Biochemist: Which surface does this antibody Fv cover on its target, an anti-sigma factor antagonist from Candidatus Paracaedibacteraceae? Here are the sequences, numbered sequentially along each chain.

Target: MNYTCKTVGDAVIIDIKGRLTFADYSQFRELTELFTENKSRECQLNLNDLEFIDSAGLGMLLIARDKMRMQDGEVTLRGAHGQVKKMLDLGHFSSLFRVE

Starting Fv: VH: QVQLTESGPGLVAPSQSLSITCTVSGFSGSGLLVHWVRQPPGKGLEWLVVIESGDTKYYNSALKSRLSISKDNSKSQVFLKMNSLQTDDTAMYYCARRFTMQYWGQGTTLTVSS VL: DIELTQSPATLSVTPGDSVSLSCRASQSVGDYLHWYQQKSHESPRLLIKYATTLESGIPSRFSGSGSGTDFTLSINSVETEDFGMYFCQQSLTGVPTFGGGTKLEIK

Here is the predicted structure of the unmutated complex.
Amino acid sequence: MNYTCKTVGDAVIIDIKGRLTFADYSQFRELTELFTENKSRECQLNLNDLEFIDSAGLGMLLIARDKMRMQDGEVTLRGAHGQVKKMLDLGHFSSLFRVE
Amino acid sequence: QVQLTESGPGLVAPSQSLSITCTVSGFSGSGLLVHWVRQPPGKGLEWLVVIESGDTKYYNSALKSRLSISKDNSKSQVFLKMNSLQTDDTAMYYCARRFTMQYWGQGTTLTVSS
Amino acid sequence: DIELTQSPATLSVTPGDSVSLSCRASQSVGDYLHWYQQKSHESPRLLIKYATTLESGIPSRFSGSGSGTDFTLSINSVETEDFGMYFCQQSLTGVPTFGGGTKLEIK
């Protein structure tokens, strides 16, 4: 997984690229620490360049959502396609995330 | 602490445009996230539009063609415009802040009447 | 758009009664369901966020339950200050919607 981060006020805009699997857990956790460092109230998580996600990756997205909620913020997923969109559209996950 | 105040014209004729301002006091920053919500007399709440801190905007789908929203971060102000007003647009208009609408203004009444 | 149906439309009670207000979503909203109180001539006030989390400063006699499509706001031992309107609202989609409201009134 690779990512870029941009801040606009109390919003963070994050572009995730490549694959999000359990191997990415440490890097993803560091990414979520940006929420606290920036005192963020919004996160736009752009998945346009994300090609693959597994069940561990979906769990990581839930962790990001819950961490932002602890500081009265919200995470929105944007731009999911292909395999990633298919994983998010599975019935038990389609209502767990705010999607553009 | 943080306070929101709506200001608008009060009375407008049919077919004209509404312009209302939400002023956020006690806030110093560029991260304004503001919803507009209206309530017709004796009726429920209707969400209209949001502008998020990153300037992403979402609109009530039935009203999208008549709504626009903008902000001036330097003045901590958010502006709602609604075109082609009709009598059924008569309502109390509120601005509210945060995703879960934690902070609400007192509202401003709009009456659309000839 | 996701429709929220609140029931009953009106609930008449005596202070001290315990009550439950229902909100049903036309499709699953997960836990993205929030509750607001609106007293006469006042702005709405957030009570419960994410179905079950009590907002800071709200009395503990208020509680929320449910997930997916069926949600309940409960008030244990209604006080005179609790009479007014109660609205549910979903925020799962970028276009939030409100329910039609439940009026809690003195019997």
């Amino acid at each position: 997984m690779n990512y870029t981060c941009k801040t606009v006020g109390d919003a963070v805009i994050i572009d995730i690229k490549g694959r999000l699997t359990f191997a990415d857990y440490s890097q993803f956790r560091e990414l979520t620490e940006l929420f606290t460092e920036n005192k963020s109230r919004e996160c736009q998580l752009n998945l346009n360049d994300l090609e693959f996600i597994d069940s561990a990756g979906l769990g990581m997205l839930l962790i990001a959502r819950d961490k932002m909620r602890m500081q009265d913020g919200e995470v929105t997923l944007r731009g999911a396609h292909g395999q990633v969109k298919k994983m998010l559209d599975l019935g038990h996950f389609s209502s767990l995330f705010r999607v553009e | 602490q943080v306070q929101l105040t709506e200001s608008g014209p009060g009375l407008v004729a049919p077919s004209q445009s509404l312009s209302i301002t939400c002023t956020v006091s006690g806030f110093s920053g560029s991260g304004l996230l503001v919803h507009w919500v209206r309530q017709p007399p004796g009726k429920g709440l209707e969400w209209l539009v949001v502008i998020e801190s990153g300037d992403t905007k979402y609109y009530n789908s039935a009203l999208k063609s008549r709504l626009s929203i903008s902000k001036d971060n330097s003045k901590s102000q958010v502006f709602l415009k609604m075109n082609s007003l009709q009598t059924d647009d008569t309502a109390m208009y509120y601005c509210a802040r945060r995703f879960t609408m934690q902070y609400w203004g007192q509202g401003t009444t709009l009456t659309v009447s000839s | 758009d996701i429709e929220l149906t609140q029931s009953p439309a009106t609930l008449s009670v005596t202070p001290g009664d315990s009550v439950s207000l229902s909100c049903r979503a036309s499709q699953s909203v997960g836990d993205y369901l929030h509750w607001y109180q609106q007293k006469s001539h006042e702005s709405p006030r957030l009570l419960i966020k994410y179905a079950t989390t009590l907002e800071s400063g709200i009395p503990s006699r208020f509680s929320g339950s449910g997930s997916g499509t069926d949600f309940t706001l409960s008030i244990n031992s209604v006080e005179t200050e609790d009479f007014g309107m109660y609205f549910c609202q979903q925020s799962l989609t970028g276009v939030p919607t409100f329910g039609g409201g439940t009026k809690l009134e003195i019997k």

Structural biologist: A highly charged patch of strands and loops, with a helix at one edge. The heavy chain lies over target Asp10, Glu42 and Glu100, the light chain over Arg69 and Ser95, and both reach Glu74 and Arg98. All structures and binding effects here are computed, not measured.

Biochemist: The first step is light Y32W. That CDR-L1 tyrosine hydrogen-bonds to target Arg69 and Glu74 and rests against Phe97 and Arg98.

Structural biologist: Predicted affinity is much lower, and the Fv cannot be placed reliably. Tryptophan is bulkier and lacks the hydroxyl, so it probably cannot fill the same polar niche.

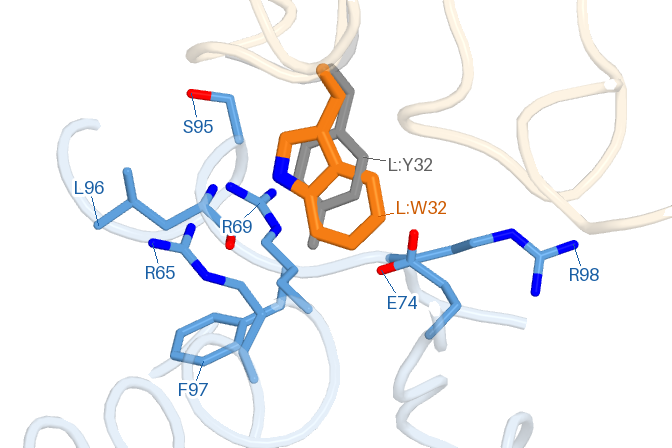
Light Y32W overlaid on the earlier pose near target Arg69, Glu74 and Arg98, with the old side chain gray, the new orange and target residues blue. The close-ups each come from a single predicted structure, whose polar contacts are dashed; the description keeps to bonds found in a majority of the models.

Biochemist: What about heavy F99G with light D31Y/Y32K? Phe99, in CDR-H3, lies against target Glu42, Glu74 and Arg98, while Asp31 forms a salt bridge with Arg69.

Structural biologist: Much lower predicted affinity, with no dependable pose. Two contacting rings and a charge pair go together, so the blame cannot be divided.

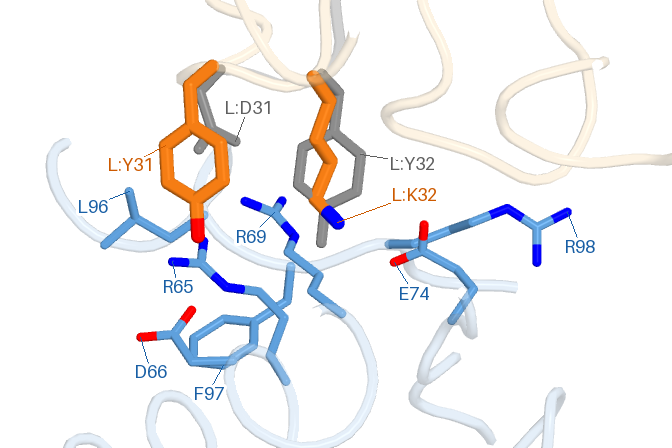
Light D31Y/Y32K on the earlier pose, near target Arg69, Glu74 and Arg98.

Biochemist: And heavy L33F/S53T with light Y50R? Leu33 grazes target Glu42, Ser53 hydrogen-bonds to Asp10 and Glu42, and Tyr50 leans on Arg69 while hydrogen-bonding to Glu74.

Structural biologist: Predicted affinity is far lower and the pose uncertain. A new arginine might repel target Arg69, but none of these substitutions is isolated.

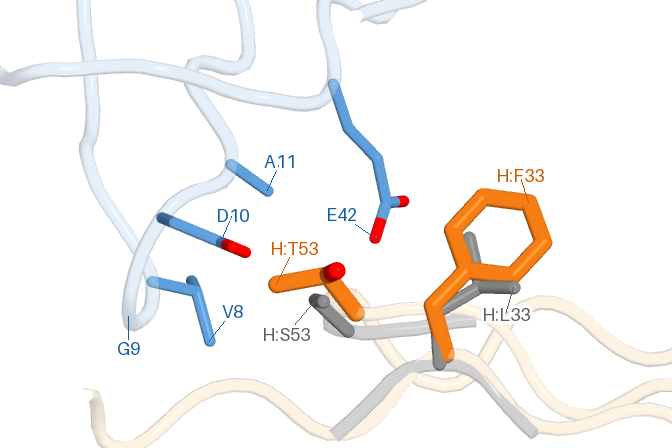
Heavy L33F/S53T on the earlier pose, near target Asp10 and Glu42.

Biochemist: Light S28K changes a CDR-L1 serine that only brushes target Ser95.

Structural biologist: Predicted affinity is higher, making this the current lead. The lysine also just brushes Ser95, light Tyr32 loses its hydrogen bond to Glu74, and heavy Glu52 now sits near the like-charged Glu100. These contacts do not explain the gain.

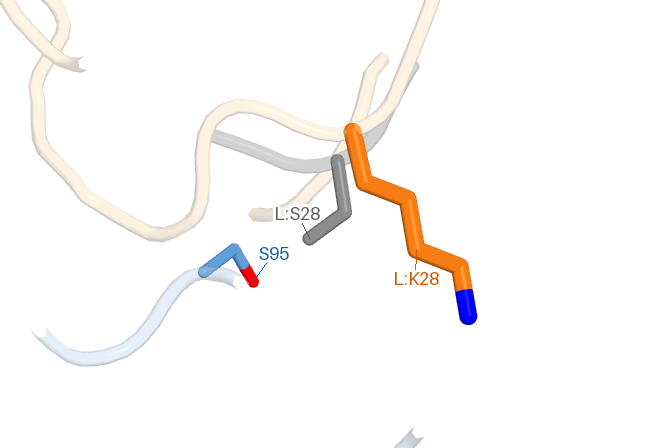
Light S28K beside target Ser95.

Biochemist: Keeping that lysine, what does heavy G29Y do? The CDR-H1 glycine skims target Gly9.

Structural biologist: Predicted affinity is essentially unchanged, so the current lead stays. The tyrosine only skims Asp10, and light Gly30 gains a backbone hydrogen bond to Ser95. The ring seems too peripheral to matter.

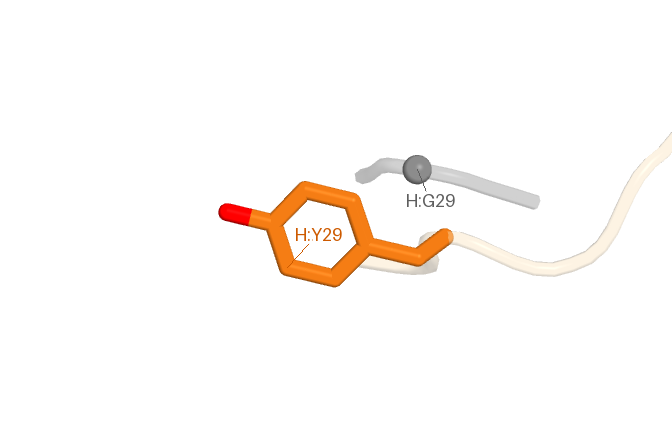
Heavy G29Y, with the old binder overlaid on the new pose and no target residue close enough to draw.

Biochemist: Next is light K28R/D31Q/Y50F, at residues that meet target Ser95, Arg69, and both Arg69 and Glu74, respectively.

Structural biologist: The model gives much lower predicted affinity and no trustworthy pose. Glutamine lacks the charge that pairs with Arg69, and phenylalanine the hydroxyl that reaches Glu74. Either could matter, as could the arginine.

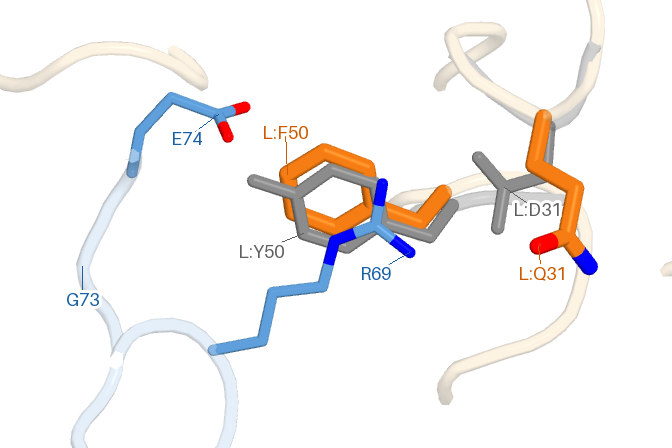
Light D31Q/Y50F on the earlier pose, near target Arg69 and Glu74.

Biochemist: How does heavy L33V fare, given the leucine's faint contact with target Glu42?

Structural biologist: Predicted affinity is lower. Valine makes no steady target contact, although light Gly30 and Tyr32 gain hydrogen bonds to Ser95 and Glu74. Perhaps leucine's extra reach helps seat this CDR-H1 edge.

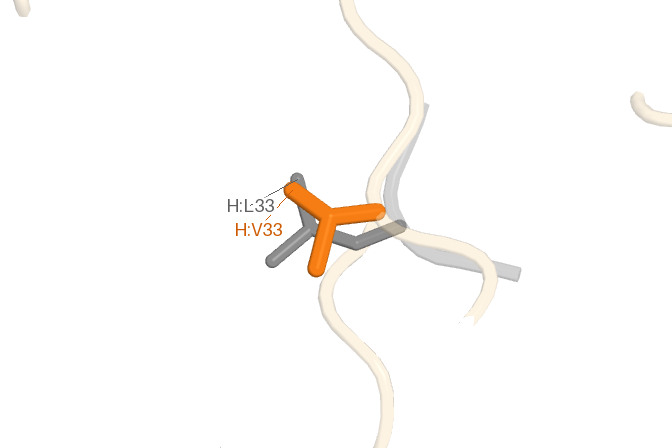
Heavy L33V, with the old binder overlaid on the new pose and no target residue close enough to draw.

Biochemist: Light G30E puts a side chain on a CDR-L1 glycine that grazes target Ser95.

Structural biologist: That leaves predicted affinity far lower, without a settled pose. There may be little room here, or the loop may need glycine's backbone freedom.

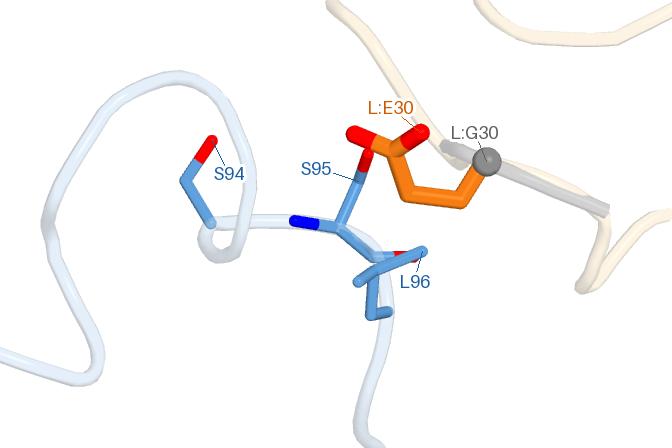
Light G30E on the earlier pose, near target Ser95 and Leu96.

Biochemist: And light S91H? This CDR-L3 serine makes a backbone hydrogen bond to target Arg98.

Structural biologist: Predicted affinity stays about the same, and the substitution is not kept. Histidine preserves the bond and also leans on Arg98, to no evident benefit. A backbone bond plausibly tolerates different side chains.

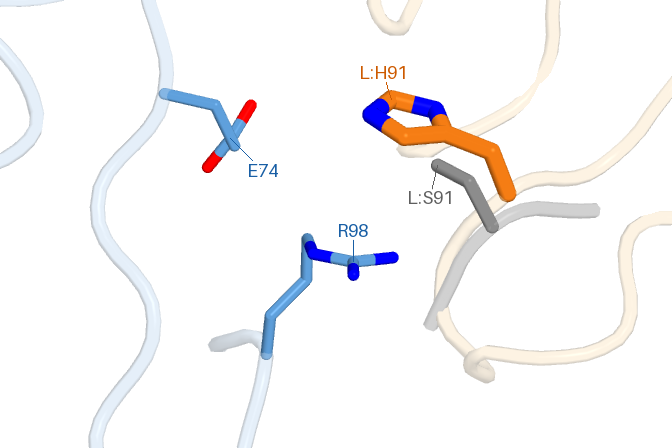
Light S91H beside target Glu74 and Arg98.

Biochemist: Consider heavy F99W with light Y32V/G94M. Both original rings contact target Arg98, Tyr32 also hydrogen-bonding to its backbone, and Gly94 lightly touches Arg98 and Glu100.

Structural biologist: Predicted affinity is much lower, and no reliable complex emerges. Losing the tyrosine is one suspect, crowding by the two larger residues another.

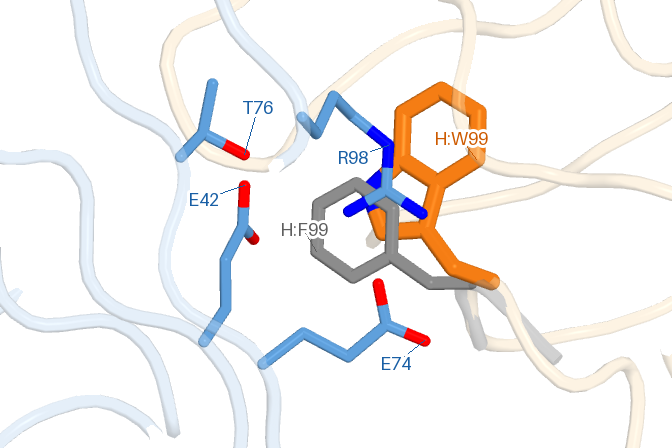
Heavy F99W near target Glu42, Glu74 and Arg98.

Biochemist: What of light L92M, where the CDR-L3 leucine rests on target Ser95?

Structural biologist: Far lower predicted affinity, even though methionine still rests there. The contacts offer no explanation, though leucine's branched, less flexible shape may fit better.

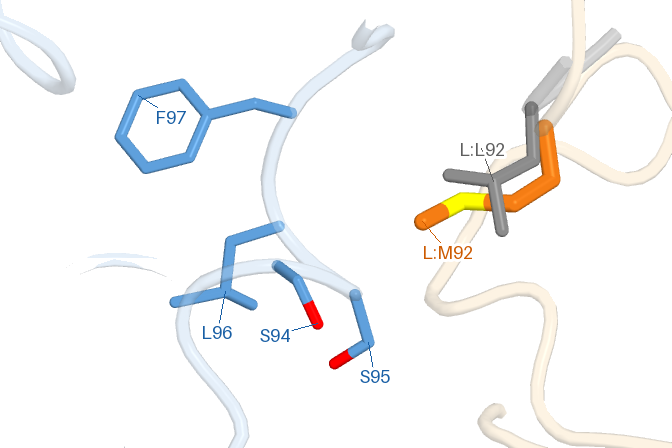
Light L92M beside target Ser95 and Phe97.

Biochemist: Light G30M returns to the glycine beside target Ser95.

Structural biologist: Predicted affinity is much lower, with the placement unresolved. Since neutral methionine fares like glutamate, size or backbone geometry is a likelier cause than charge.

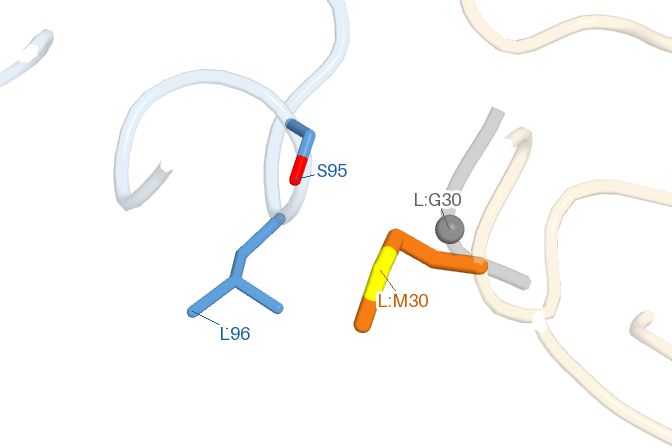
Light G30M beside target Ser95 and Leu96.

Biochemist: Then heavy L33F with light Y50D/L92F? Leu33 borders target Glu42, Tyr50 contacts Arg69 and Glu74, and Leu92 contacts Ser95.

Structural biologist: This step has far lower predicted affinity and no convincing pose. Aspartate removes a ring and could repel Glu74, but either phenylalanine might also fit poorly.

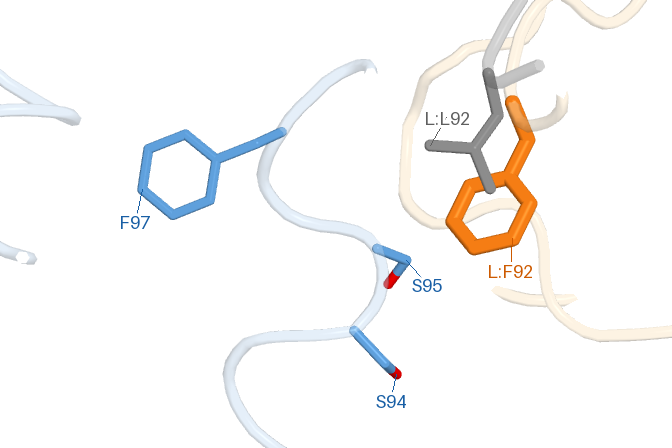
Light L92F on the earlier pose, near target Ser95 and Phe97.

Biochemist: How about heavy T56P with light G30N/Y50G? In the current lead, Thr56 lies against target Arg78 and hydrogen-bonds to it. The light residues keep their contacts with Ser95, Arg69 and Glu74.

Structural biologist: Predicted affinity is much lower, and the pose is in doubt. Proline has no hydroxyl for Arg78, position 30 acquires a side chain, and the tyrosine ring disappears. Any might be responsible.

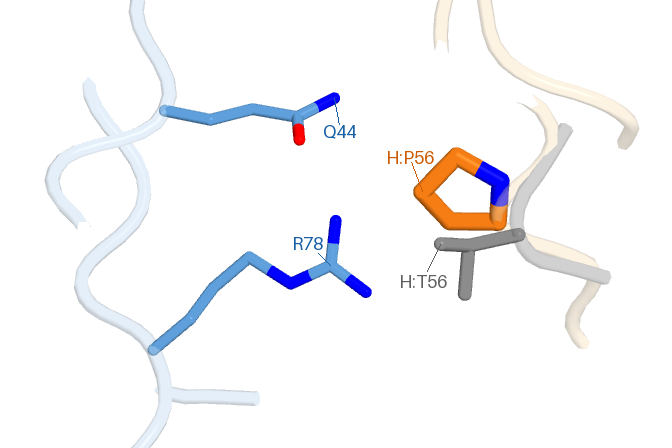
Heavy T56P on the earlier pose, near target Gln44 and Arg78.

Biochemist: Now heavy G54D/F99Y with light E55Q. Gly54, in CDR-H2, brushes target Gln44, Phe99 lies against Glu42, Glu74 and Arg98, and Glu55 has no steady contact.

Structural biologist: Predicted affinity is higher, and all three enter the current lead. Asp54 forms a salt bridge with Arg78, Tyr99 rests on Glu74 and Arg98, and Gln55 stays out of contact. Heavy Leu33 settles against Glu42, light Tyr50 against Glu74, and light Leu92 gains a backbone hydrogen bond with Val99. Heavy Glu52 leaves both its Arg98 salt bridge and the repulsive Glu42. The new charge pair plausibly helps, but no substitution can take sole credit.

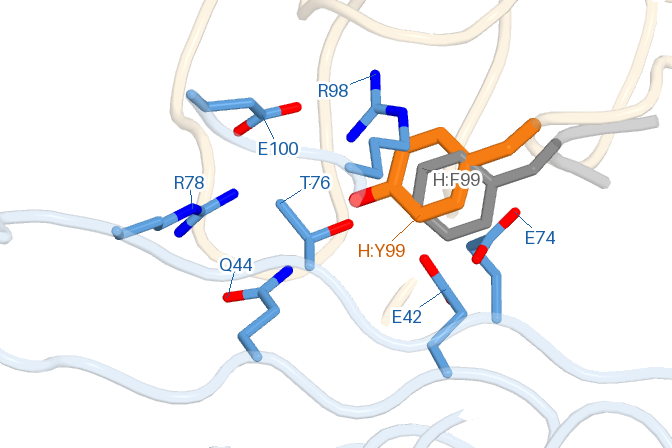
Heavy F99Y near target Glu42, Glu74 and Arg98.

Biochemist: On that background, light K28S restores serine where the lysine grazes target Ser95.

Structural biologist: Predicted affinity is far lower. Serine makes no steady contact, the pose shifts, and those new Leu33, Tyr50 and Leu92 contacts vanish. Lysine seems to favor the overall placement, though how is unclear.

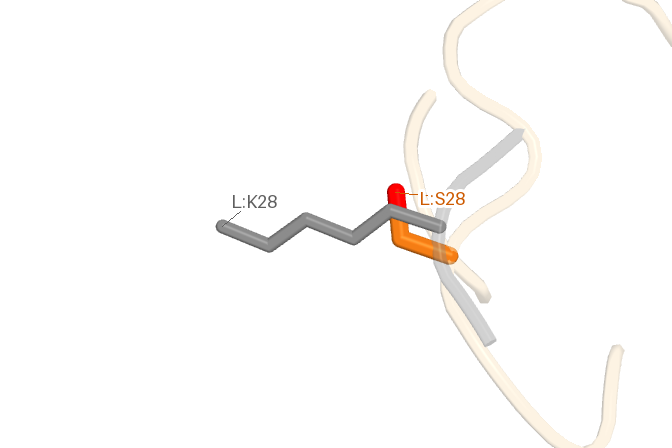
Light K28S, with the old binder overlaid on the new pose and no target residue close enough to draw.

Biochemist: What does heavy E52S do? This CDR-H2 glutamate now pairs with target Arg78 but sits close to Glu100.

Structural biologist: It gives higher predicted affinity and becomes the current lead. Serine hydrogen-bonds to Arg78, probably escaping repulsion from Glu100 while Asp54 supplies the charge. Heavy Tyr99 regains contact with Glu42 as Leu33 loses it, and heavy Gln102 hydrogen-bonds to Asp72.

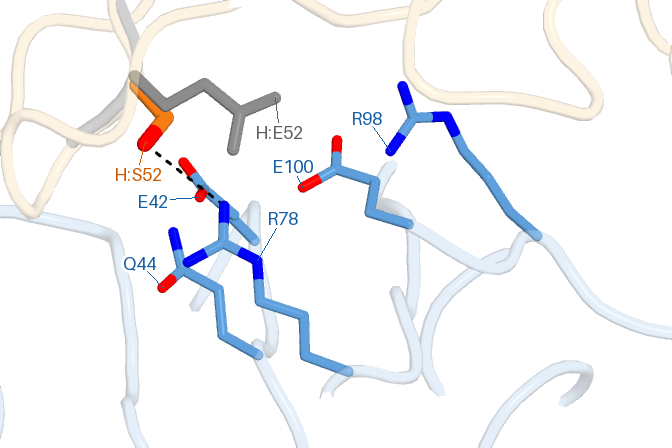
Heavy E52S near target Arg78 and Glu100.

Biochemist: And light Y50A? That CDR-L2 tyrosine lies against target Arg69 and Glu74, hydrogen-bonding to the latter.

Structural biologist: Predicted affinity is much lower, with no secure pose. This substitution stands alone, suggesting that the tyrosine's ring, hydroxyl or both anchor the light chain.

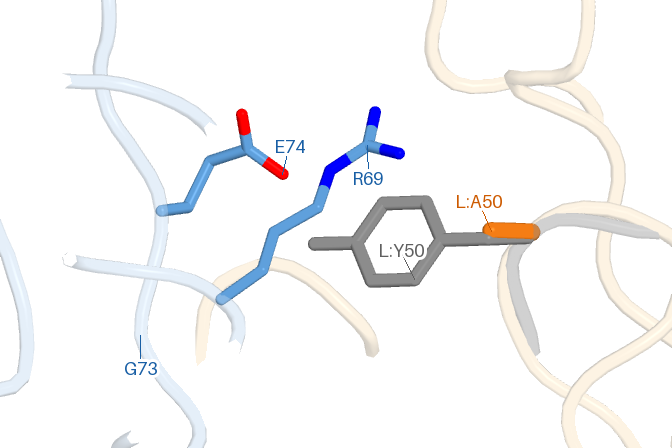
Light Y50A on the earlier pose, near target Arg69 and Glu74.

Biochemist: Which design comes out best overall?

Structural biologist: The one carrying heavy E52S/G54D/F99Y and light S28K/E55Q. Its predicted affinity is much higher than the starting design's, and its interface is modelled with confidence.

Final Fv: VH: QVQLTESGPGLVAPSQSLSITCTVSGFSGSGLLVHWVRQPPGKGLEWLVVISSDDTKYYNSALKSRLSISKDNSKSQVFLKMNSLQTDDTAMYYCARRYTMQYWGQGTTLTVSS VL: DIELTQSPATLSVTPGDSVSLSCRASQKVGDYLHWYQQKSHESPRLLIKYATTLQSGIPSRFSGSGSGTDFTLSINSVETEDFGMYFCQQSLTGVPTFGGGTKLEIK

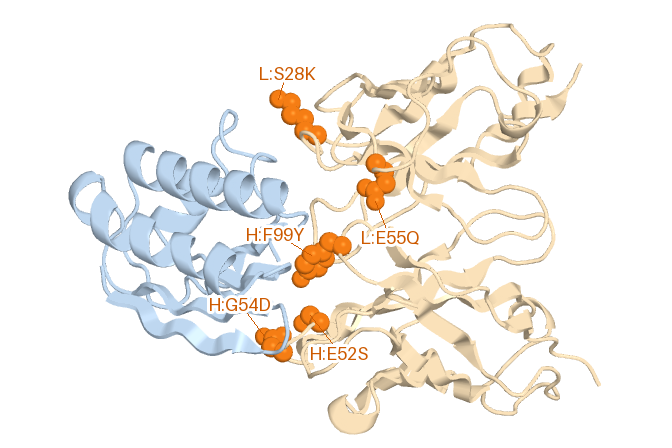
The final complex, with the target pale blue, the binder pale orange and the changed side chains as orange spheres.

Biochemist: So what does this target want from a binder?

Structural biologist: The predictions favor tyrosines that both lie against its long charged side chains and make hydrogen bonds. Light Tyr32 and Tyr50 and heavy Tyr99 cover target Arg69, Glu74, Arg98 and Glu42, while heavy Tyr58 meets Glu100.

Around them, the best design matches charges: light Asp31 with target Arg69, light Lys49 with Asp72, and heavy Arg97 and Arg98 with Asp10. Target Arg78 takes heavy Asp54, flanked by the small hydroxyl-bearing Ser52 and Thr56.

The predictions also favor light Lys28, Gly30 and Leu92 beside target Ser95, and heavy Leu33 over valine, however modest their contacts look. They argue against replacing either of those light-chain tyrosines, adding bulk at light position 30, or leaving an acid at heavy position 52, close to target Glu100.